Biochemist: The target is SE_2351, a UPF0355 protein from Staphylococcus epidermidis.

Target sequence: MAKITVVNNQDELYKVINQKKSEGYLETELAVISKSKLHLDDLHNSQISLMATSGSFSDRMSRLLTGEDGEETVLSRYDLTDNELEGYKQDILNDKMLVVANSDRSSHDEVEDNNAAYKEVDITHYAAESEGPKA

Starting minibinder, 90 residues: GKKARKEKIKKILKIEMPRFLIKVKKFLEKVKPLSDKLKDELYKKIKKLVKMFEEEYVDPGDPDKIDLDDFKNFQIVVKRYLNRVVKANQ

Predicted starting complex, target first:
């Protein structure tokens, strides 16, 4: 489902993004994974998801709560073999970037279906109710 | 533009964070191997972590340096943490 392309620099990043758009991918279907936060105004102003794996609040909490690093956390969203996960993790750690194209969001549901503890409750799913005023 | 980023931050603070806490509470209410005491402690812990996350967004020095997708990654971290707690109590 998700298609991942490794890019080595900013020029390649834009080329791949433009290629994916020409293939019919919407910006909401594209993501960029990088070690450090990208400072690219045109991407920040787009609907493309930009995910940094190092130094973020989520990276700090991952290390504290689970002992996992941010690369493993971000990559866990995709159905990767152990070899693919390790390879992409090393690419990110070597300052390469990943462009992810996913036109079918059903892959996230597959992860939830395999976790019986989450089968009736989708904590990543849209909820209509906010926390009440008495909480 | 910068206006679009402020609207994304508002959506995260006012919509996504409260929805996530509701999802966590509903998950904990349905999880069978955990005691009610542990469920309450976990919910309070996660609520505190979301408040800490909110504080990094509410008073940023430079709004262009805020990672707008990081809350999505944080939700994954919480999901994996809760799964580990459940597994440890089976």
């Amino acid at each position: 489902m998700a298609k991942i392309t490794v890019v080595n620099n900013q020029d390649e990043l834009y080329k791949v993004i433009n290629q994916k758009k020409s293939e019919g991918y919407l910006e909401t279907e594209l993501a960029v994974i990088s070690k450090s936060k990208l400072h690219l105004d045109d991407l920040h102003n787009s609907q493309i998801s930009l995910m940094a794996t190092s130094g973020s609040f989520s990276d700090r909490m991952s290390r504290l709560l689970t002992g996992e690093d941010g690369e493993e956390t971000v990559l866990s969203r995709y159905d990767l073999t152990d070899n693919e996960l390790e390879g992409y993790k090393q690419d990110i750690l070597n300052d390469k970037m990943l462009v992810v194209a996913n036109s079918d969001r059903s892959s996230h549901d597959e992860v939830e279906d395999n976790n019986a503890a989450y089968k009736e409750v989708d904590i990543t799913h849209y909820a209509a109710e906010s926390e009440g005023p008495k909480a | 533009g910068k206006k679009a980023r402020k609207e994304k931050i508002k959506k995260i603070l006012k919509i996504e964070m409260p929805r996530f806490l509701i999802k966590v509470k509903k998950f904990l209410e349905k999880v069978k191997p955990l005691s009610d005491k542990l469920k309450d402690e976990l919910y309070k812990k996660i609520k505190k972590l979301v408040k800490m996350f909110e504080e990094e967004y509410v008073d940023p020095g430079d709004p262009d340096k805020i990672d707008l997708d990081d809350f999505k990654n944080f939700q994954i971290v919480v999901k994996r943490y809760l799964n580990r707690v459940v597994k440890a109590n089976q």

Where is the site?

Structural biologist: It spans the target's strand from Ser49 to Ala52, helical residues such as Phe57 and Arg77, and loops carrying Lys37 and Tyr126. All the structures and binding effects we discuss are computed by a model, not measured in a laboratory. The starting binder, our first parent, has no reliable placement on the target.

Biochemist: What does Asp69 to Gln do in the binder?

Structural biologist: Computed binding stays equally poor. Neither version docks convincingly, so there are no dependable contacts to compare.

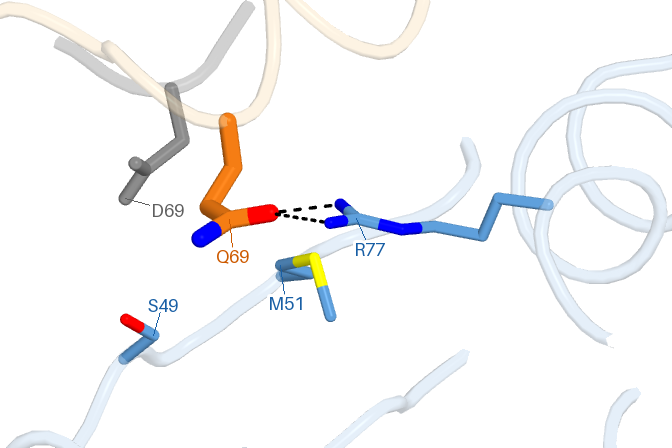
Asp69 to Gln, with the old side chain gray, the new one orange, and target Ser49, Met51 and Arg77 blue. Dashes in these pictures mark polar contacts in a single prediction; the text follows the consensus of the predictions, so the two can differ.

Biochemist: And Lys3 to Glu?

Structural biologist: Predicted affinity is unchanged. Reversing this charge early in helix 1 leaves the placement uncertain.

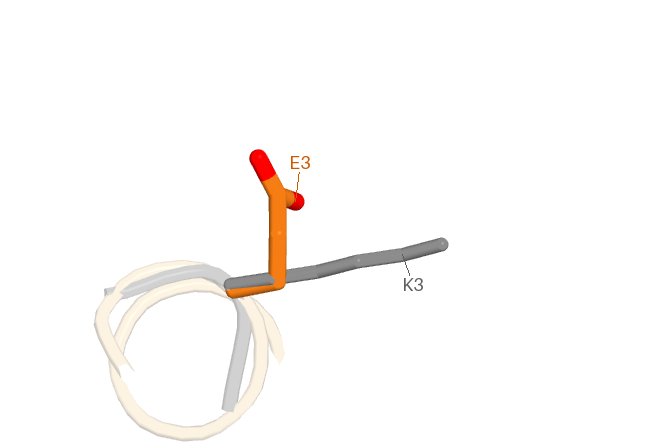
Lys3 to Glu, with no target residue near enough to draw.

Biochemist: What about Gly1 to Gln, Asn73 to Val and Leu82 to Arg together?

Structural biologist: Computed binding is just as weak. The tip gains an amide and helix 3 gains one hydrophobic side chain while losing another, but no clear interface emerges.

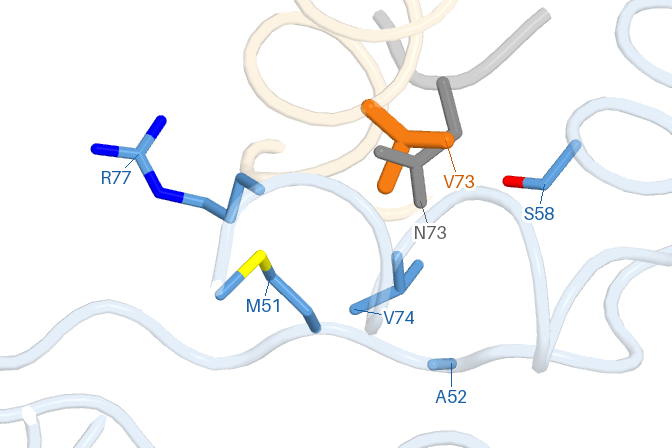
Asn73 to Val, with target Met51, Ser58 and Arg77.

Biochemist: Gly1 to Ser, alone?

Structural biologist: There is no change in predicted affinity. A small hydroxyl at the terminus leaves the docking unresolved.

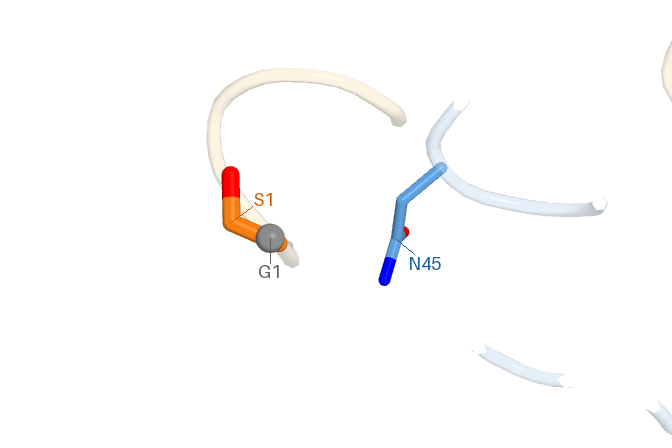
Gly1 to Ser, with target Asn45.

Biochemist: How do Lys11 to Tyr, Pro18 to Gln and Asn73 to Asp fare?

Structural biologist: Computed binding remains poor. Helix 1 gains a ring and loses a proline, and helix 3 gains an acid, without the binder settling anywhere.

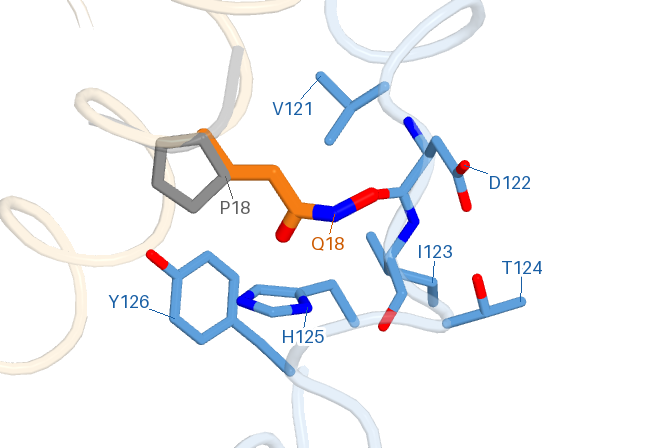
Pro18 to Gln, with target Val121 through Tyr126.

Biochemist: Arg19 to Tyr?

Structural biologist: Predicted affinity stays level. Trading a charge for a ring in helix 1 yields no trustworthy contacts, and the starting sequence remains the parent.

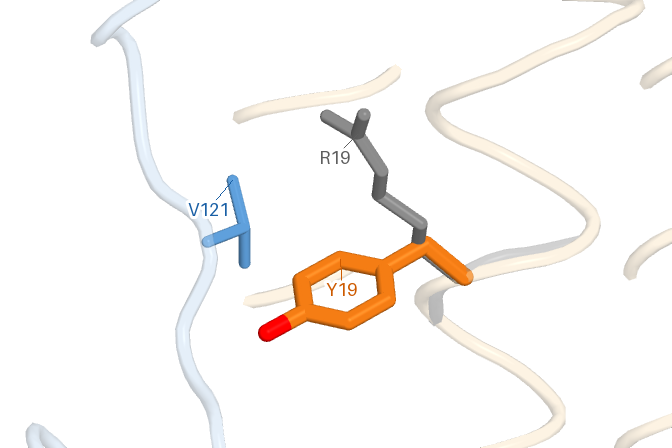
Arg19 to Tyr, with target Val121.

Biochemist: What about Gly61 to Pro, Ile66 to Glu and Asn73 to Asp?

Structural biologist: Computed binding goes up sharply, and this becomes the parent. The binder now docks through helix 3. Its Glu66 lies against target Lys37, Leu50, Met51 and Ala52, and hydrogen bonds to the backbone of target Leu38. Its Asp73 touches target Thr73 and forms a salt bridge with target Arg77. Its Pro61 makes no lasting contact, but may stiffen a loop.

Both acids plausibly suit their basic neighbours, yet no mutation can take sole credit. Asp73 did not help in its earlier combination, so context seems to matter.

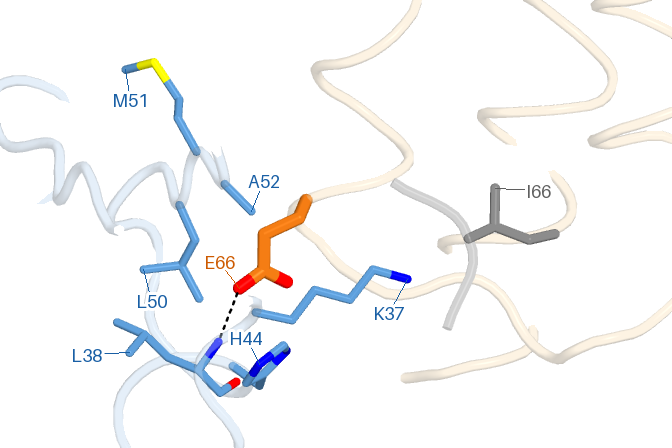
Ile66 to Glu, with target Lys37, Leu38 and Leu50 through Ala52.

Biochemist: From that parent, Met52 to Gln?

Structural biologist: Predicted affinity decreases steeply. Met52, in binder helix 2, rests against target Phe57, whereas the glutamine version has no reliable placement. The side chains are similar in size, which suggests that the ring needs a nonpolar partner here. Methionine stays.

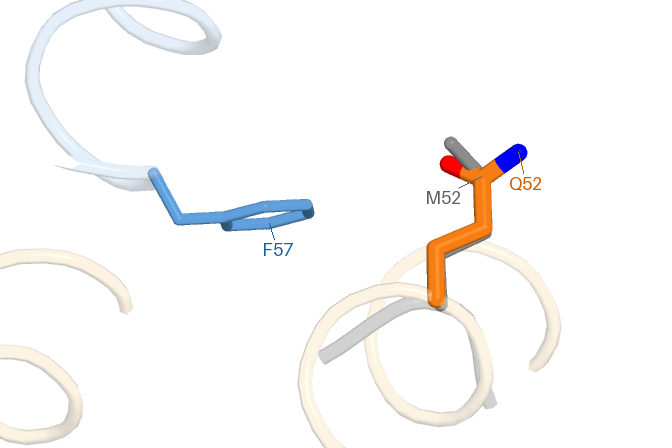
Met52 to Gln, with target Phe57.

Biochemist: What does Pro18 to Gln do by itself?

Structural biologist: Computed binding goes down slightly, so proline is kept. Neither residue steadily touches the target, but the binder shifts. Its Lys23 gains a salt bridge with target Glu110, while its Glu16 comes close to that same acid. Binder Glu56 also leaves target Phe57, and binder Asp64 stops resting on target Lys37. The cost appears indirect.

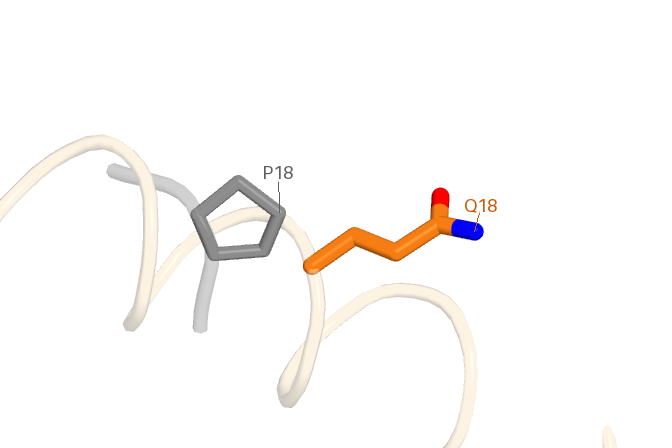
Pro18 to Gln, with no target residue near enough to draw.

Biochemist: And Gln90 to Asn, at the binder's end?

Structural biologist: Predicted affinity is about the same, and the parent stands. Glutamine has no persistent contact here, and asparagine only grazes target Glu129, Ser130 and Pro133. The binder moves, bringing its Phe27 onto target Val121, without evident benefit.

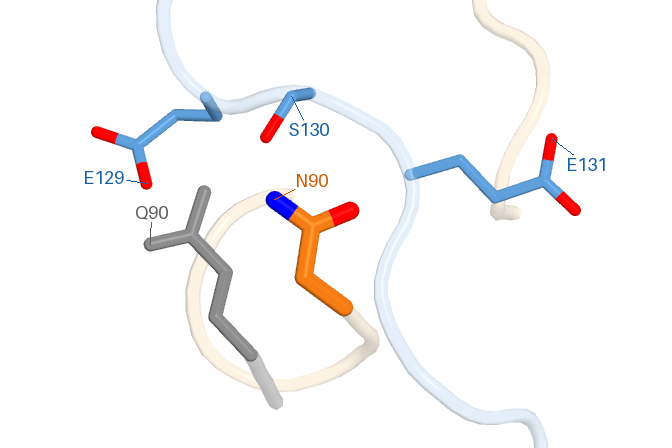
Gln90 to Asn, with target Glu129, Ser130 and Glu131.

Biochemist: Asn83 to Asp?

Structural biologist: Computed binding holds roughly steady, and the mutation is not kept. Asn83 in helix 3 touches target Tyr126, a contact aspartate loses. As the binder shifts, its Lys65 loses a hydrogen bond to the target backbone and its Arg5 gains one, so gains and losses may cancel.

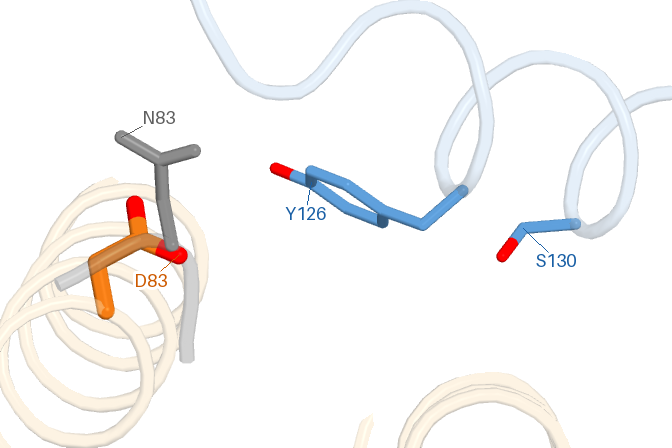
Asn83 to Asp, with target Tyr126 and Ser130.

Biochemist: One helical turn away, what about Lys79 to Asn?

Structural biologist: A large decrease in predicted affinity follows. The parent's Lys79 lies against target Tyr126, and with asparagine the whole docking becomes uncertain. Lysine's long chain may reach a loop that asparagine cannot, and it also favors a helix more. Lysine stays.

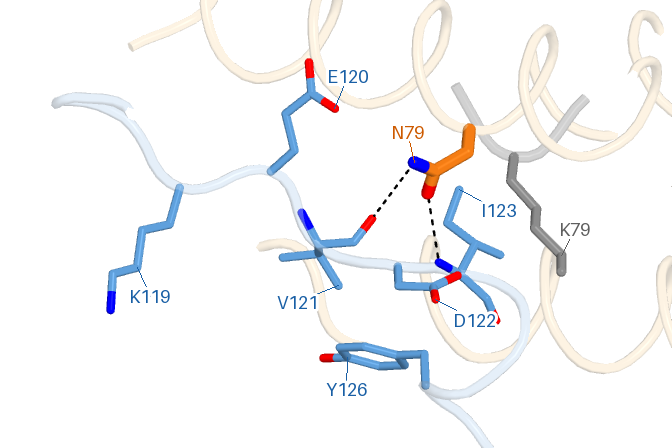
Lys79 to Asn, with target Val121, Asp122, Ile123 and Tyr126.

Biochemist: How does the round with Val58 to Ser and Asp69 to Gln go?

Structural biologist: Predicted affinity increases, and both carry forward. The binder's loop position 58 has no steady contact either way. Its position 69 still touches target Met51 and hydrogen bonds through its backbone to target Arg77, but the salt bridge with that arginine becomes a hydrogen bond, and the binder shifts. These contacts don't clearly explain the gain, and neither mutation is isolated in this parent.

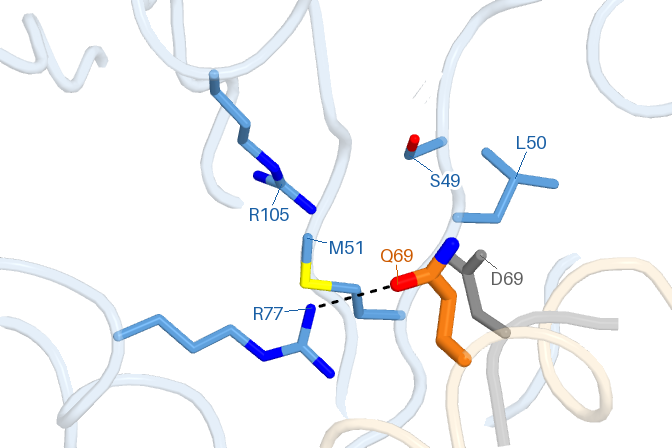
Asp69 to Gln, with target Met51, Arg77 and Arg105.

Biochemist: Lys72 to Ile?

Structural biologist: Computed binding goes up, giving a new parent. Lysine at this helix 3 position sits against target Arg77. Isoleucine keeps that contact and adds target Tyr118, although binder Gln69 loses its side-chain hydrogen bond to the arginine. Removing a positive charge beside arginine and offering nonpolar surface to tyrosine could both help.

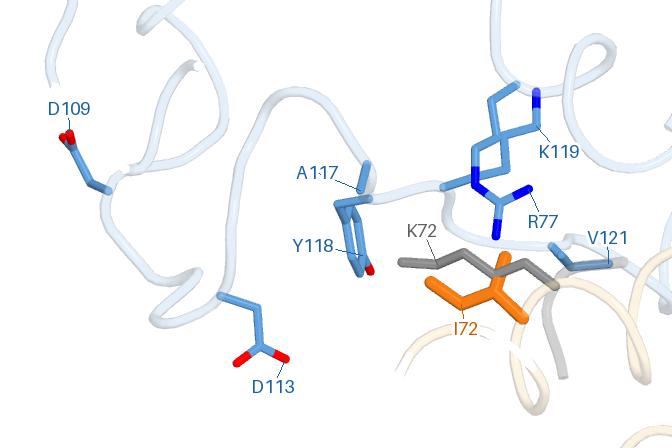
Lys72 to Ile, with target Arg77, Ala117 and Tyr118.

Biochemist: What of Phe27 to Leu with Arg84 to Tyr?

Structural biologist: Predicted affinity probably decreases, so neither is kept. In helix 1, Phe27 touches target Ile123, while leucine instead meets target Asp122, a less natural partner. In helix 3, Arg84 hydrogen bonds to the backbone of target Thr66 and forms a salt bridge with target Glu68, and tyrosine holds neither. The binder shifts and its Arg19 pairs with target Glu129, apparently without making up the loss. Either mutation could be responsible.

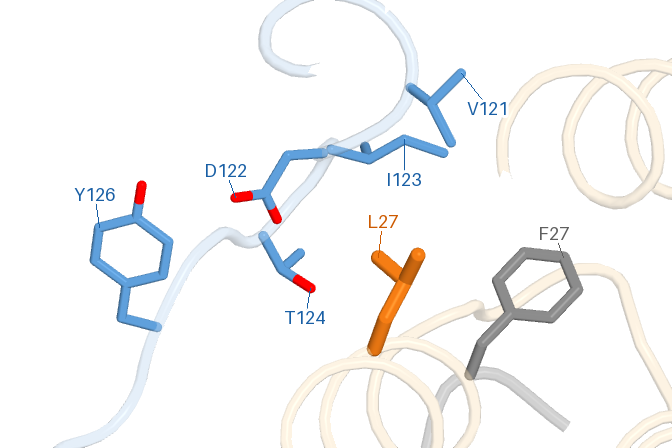
Phe27 to Leu, with target Asp122, Ile123 and Tyr126.

Biochemist: Phe74 to Thr?

Structural biologist: Computed binding goes down a long way, and phenylalanine stays. Phe74 in helix 3 lies against target Phe57, with its backbone hydrogen bonded to target Ser58. Threonine still touches the ring, but that bond disappears as the binder moves, as does the one from binder Glu66 to target Leu38. A small, branched side chain probably cannot seat the helix as the aromatic ring does.

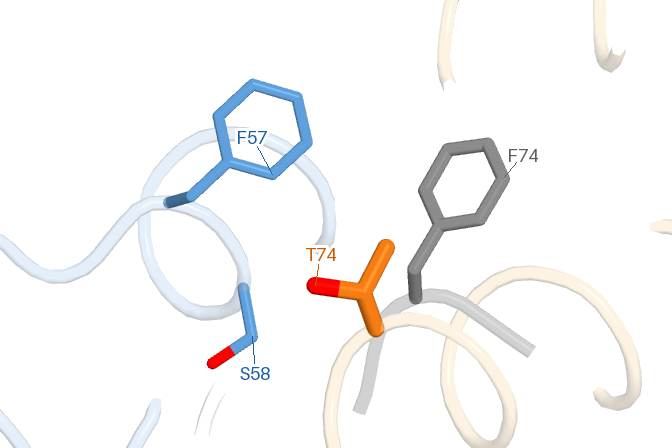
Phe74 to Thr, with target Phe57 and Ser58.

Biochemist: And Arg84 to Lys?

Structural biologist: Predicted affinity increases, and lysine is kept. It preserves the contact and hydrogen bond with target Thr66 but gives up the salt bridge with target Glu68. Elsewhere, binder Lys23 reaches target Thr124, while binder Arg80 loses hydrogen bonds to target Glu72 and Thr73. The slimmer side chain may fit more easily, but the contacts alone don't account for the gain.

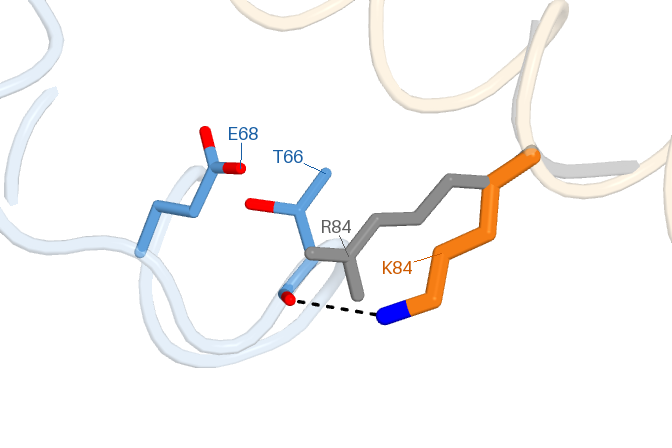
Arg84 to Lys, with target Thr66 and Glu68.

Biochemist: Where does that leave the design?

Structural biologist: That version is the best overall: GKKARKEKIKKILKIEMPRFLIKVKKFLEKVKPLSDKLKDELYKKIKKLVKMFEEEYSDPPDPDKEDLQDFIDFQIVVKRYLNKVVKANQ

It carries Val58 to Ser, Gly61 to Pro, Ile66 to Glu, Asp69 to Gln, Lys72 to Ile, Asn73 to Asp and Arg84 to Lys. Its computed binding is far above the start's, and its interface is confidently modelled.

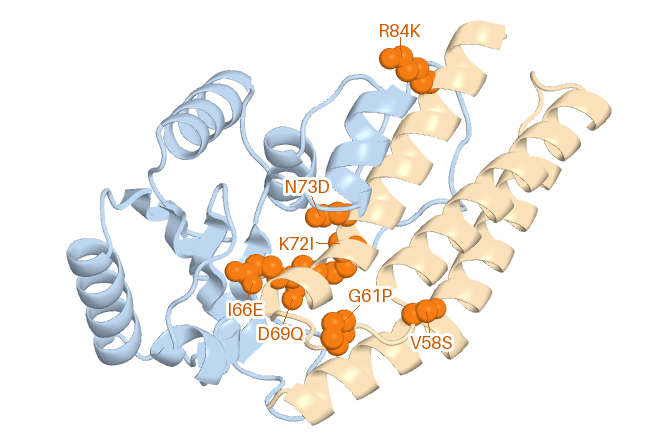
The final complex, with the target pale blue, the binder pale orange and the side chains that differ from the start as orange spheres.

Biochemist: So what does this target want from a binder?

Structural biologist: The predictions favor an interface built on helix 3, with acids facing the target's basic residues: binder Asp64, Glu66 and Asp67 around target Lys37, and binder Asp73 at target Arg77. Beside that arginine, they favor nonpolar isoleucine over lysine at binder position 72 and accept neutral glutamine at 69.

They also favor substantial hydrophobic side chains, binder Met52 and Phe74, against target Phe57. The target loop from Val121 to Tyr126 is met by the binder's long Lys79, along with its Phe20, Phe27 and Leu82, while binder Lys84 donates a hydrogen bond to the backbone of target Thr66.

Avoid polar replacements at binder positions 52 and 74 or a short side chain at 79, since those mutations cost the most predicted affinity. Be wary, too, of changes that displace the binder from its existing contacts, because new contacts elsewhere do not reliably raise computed binding.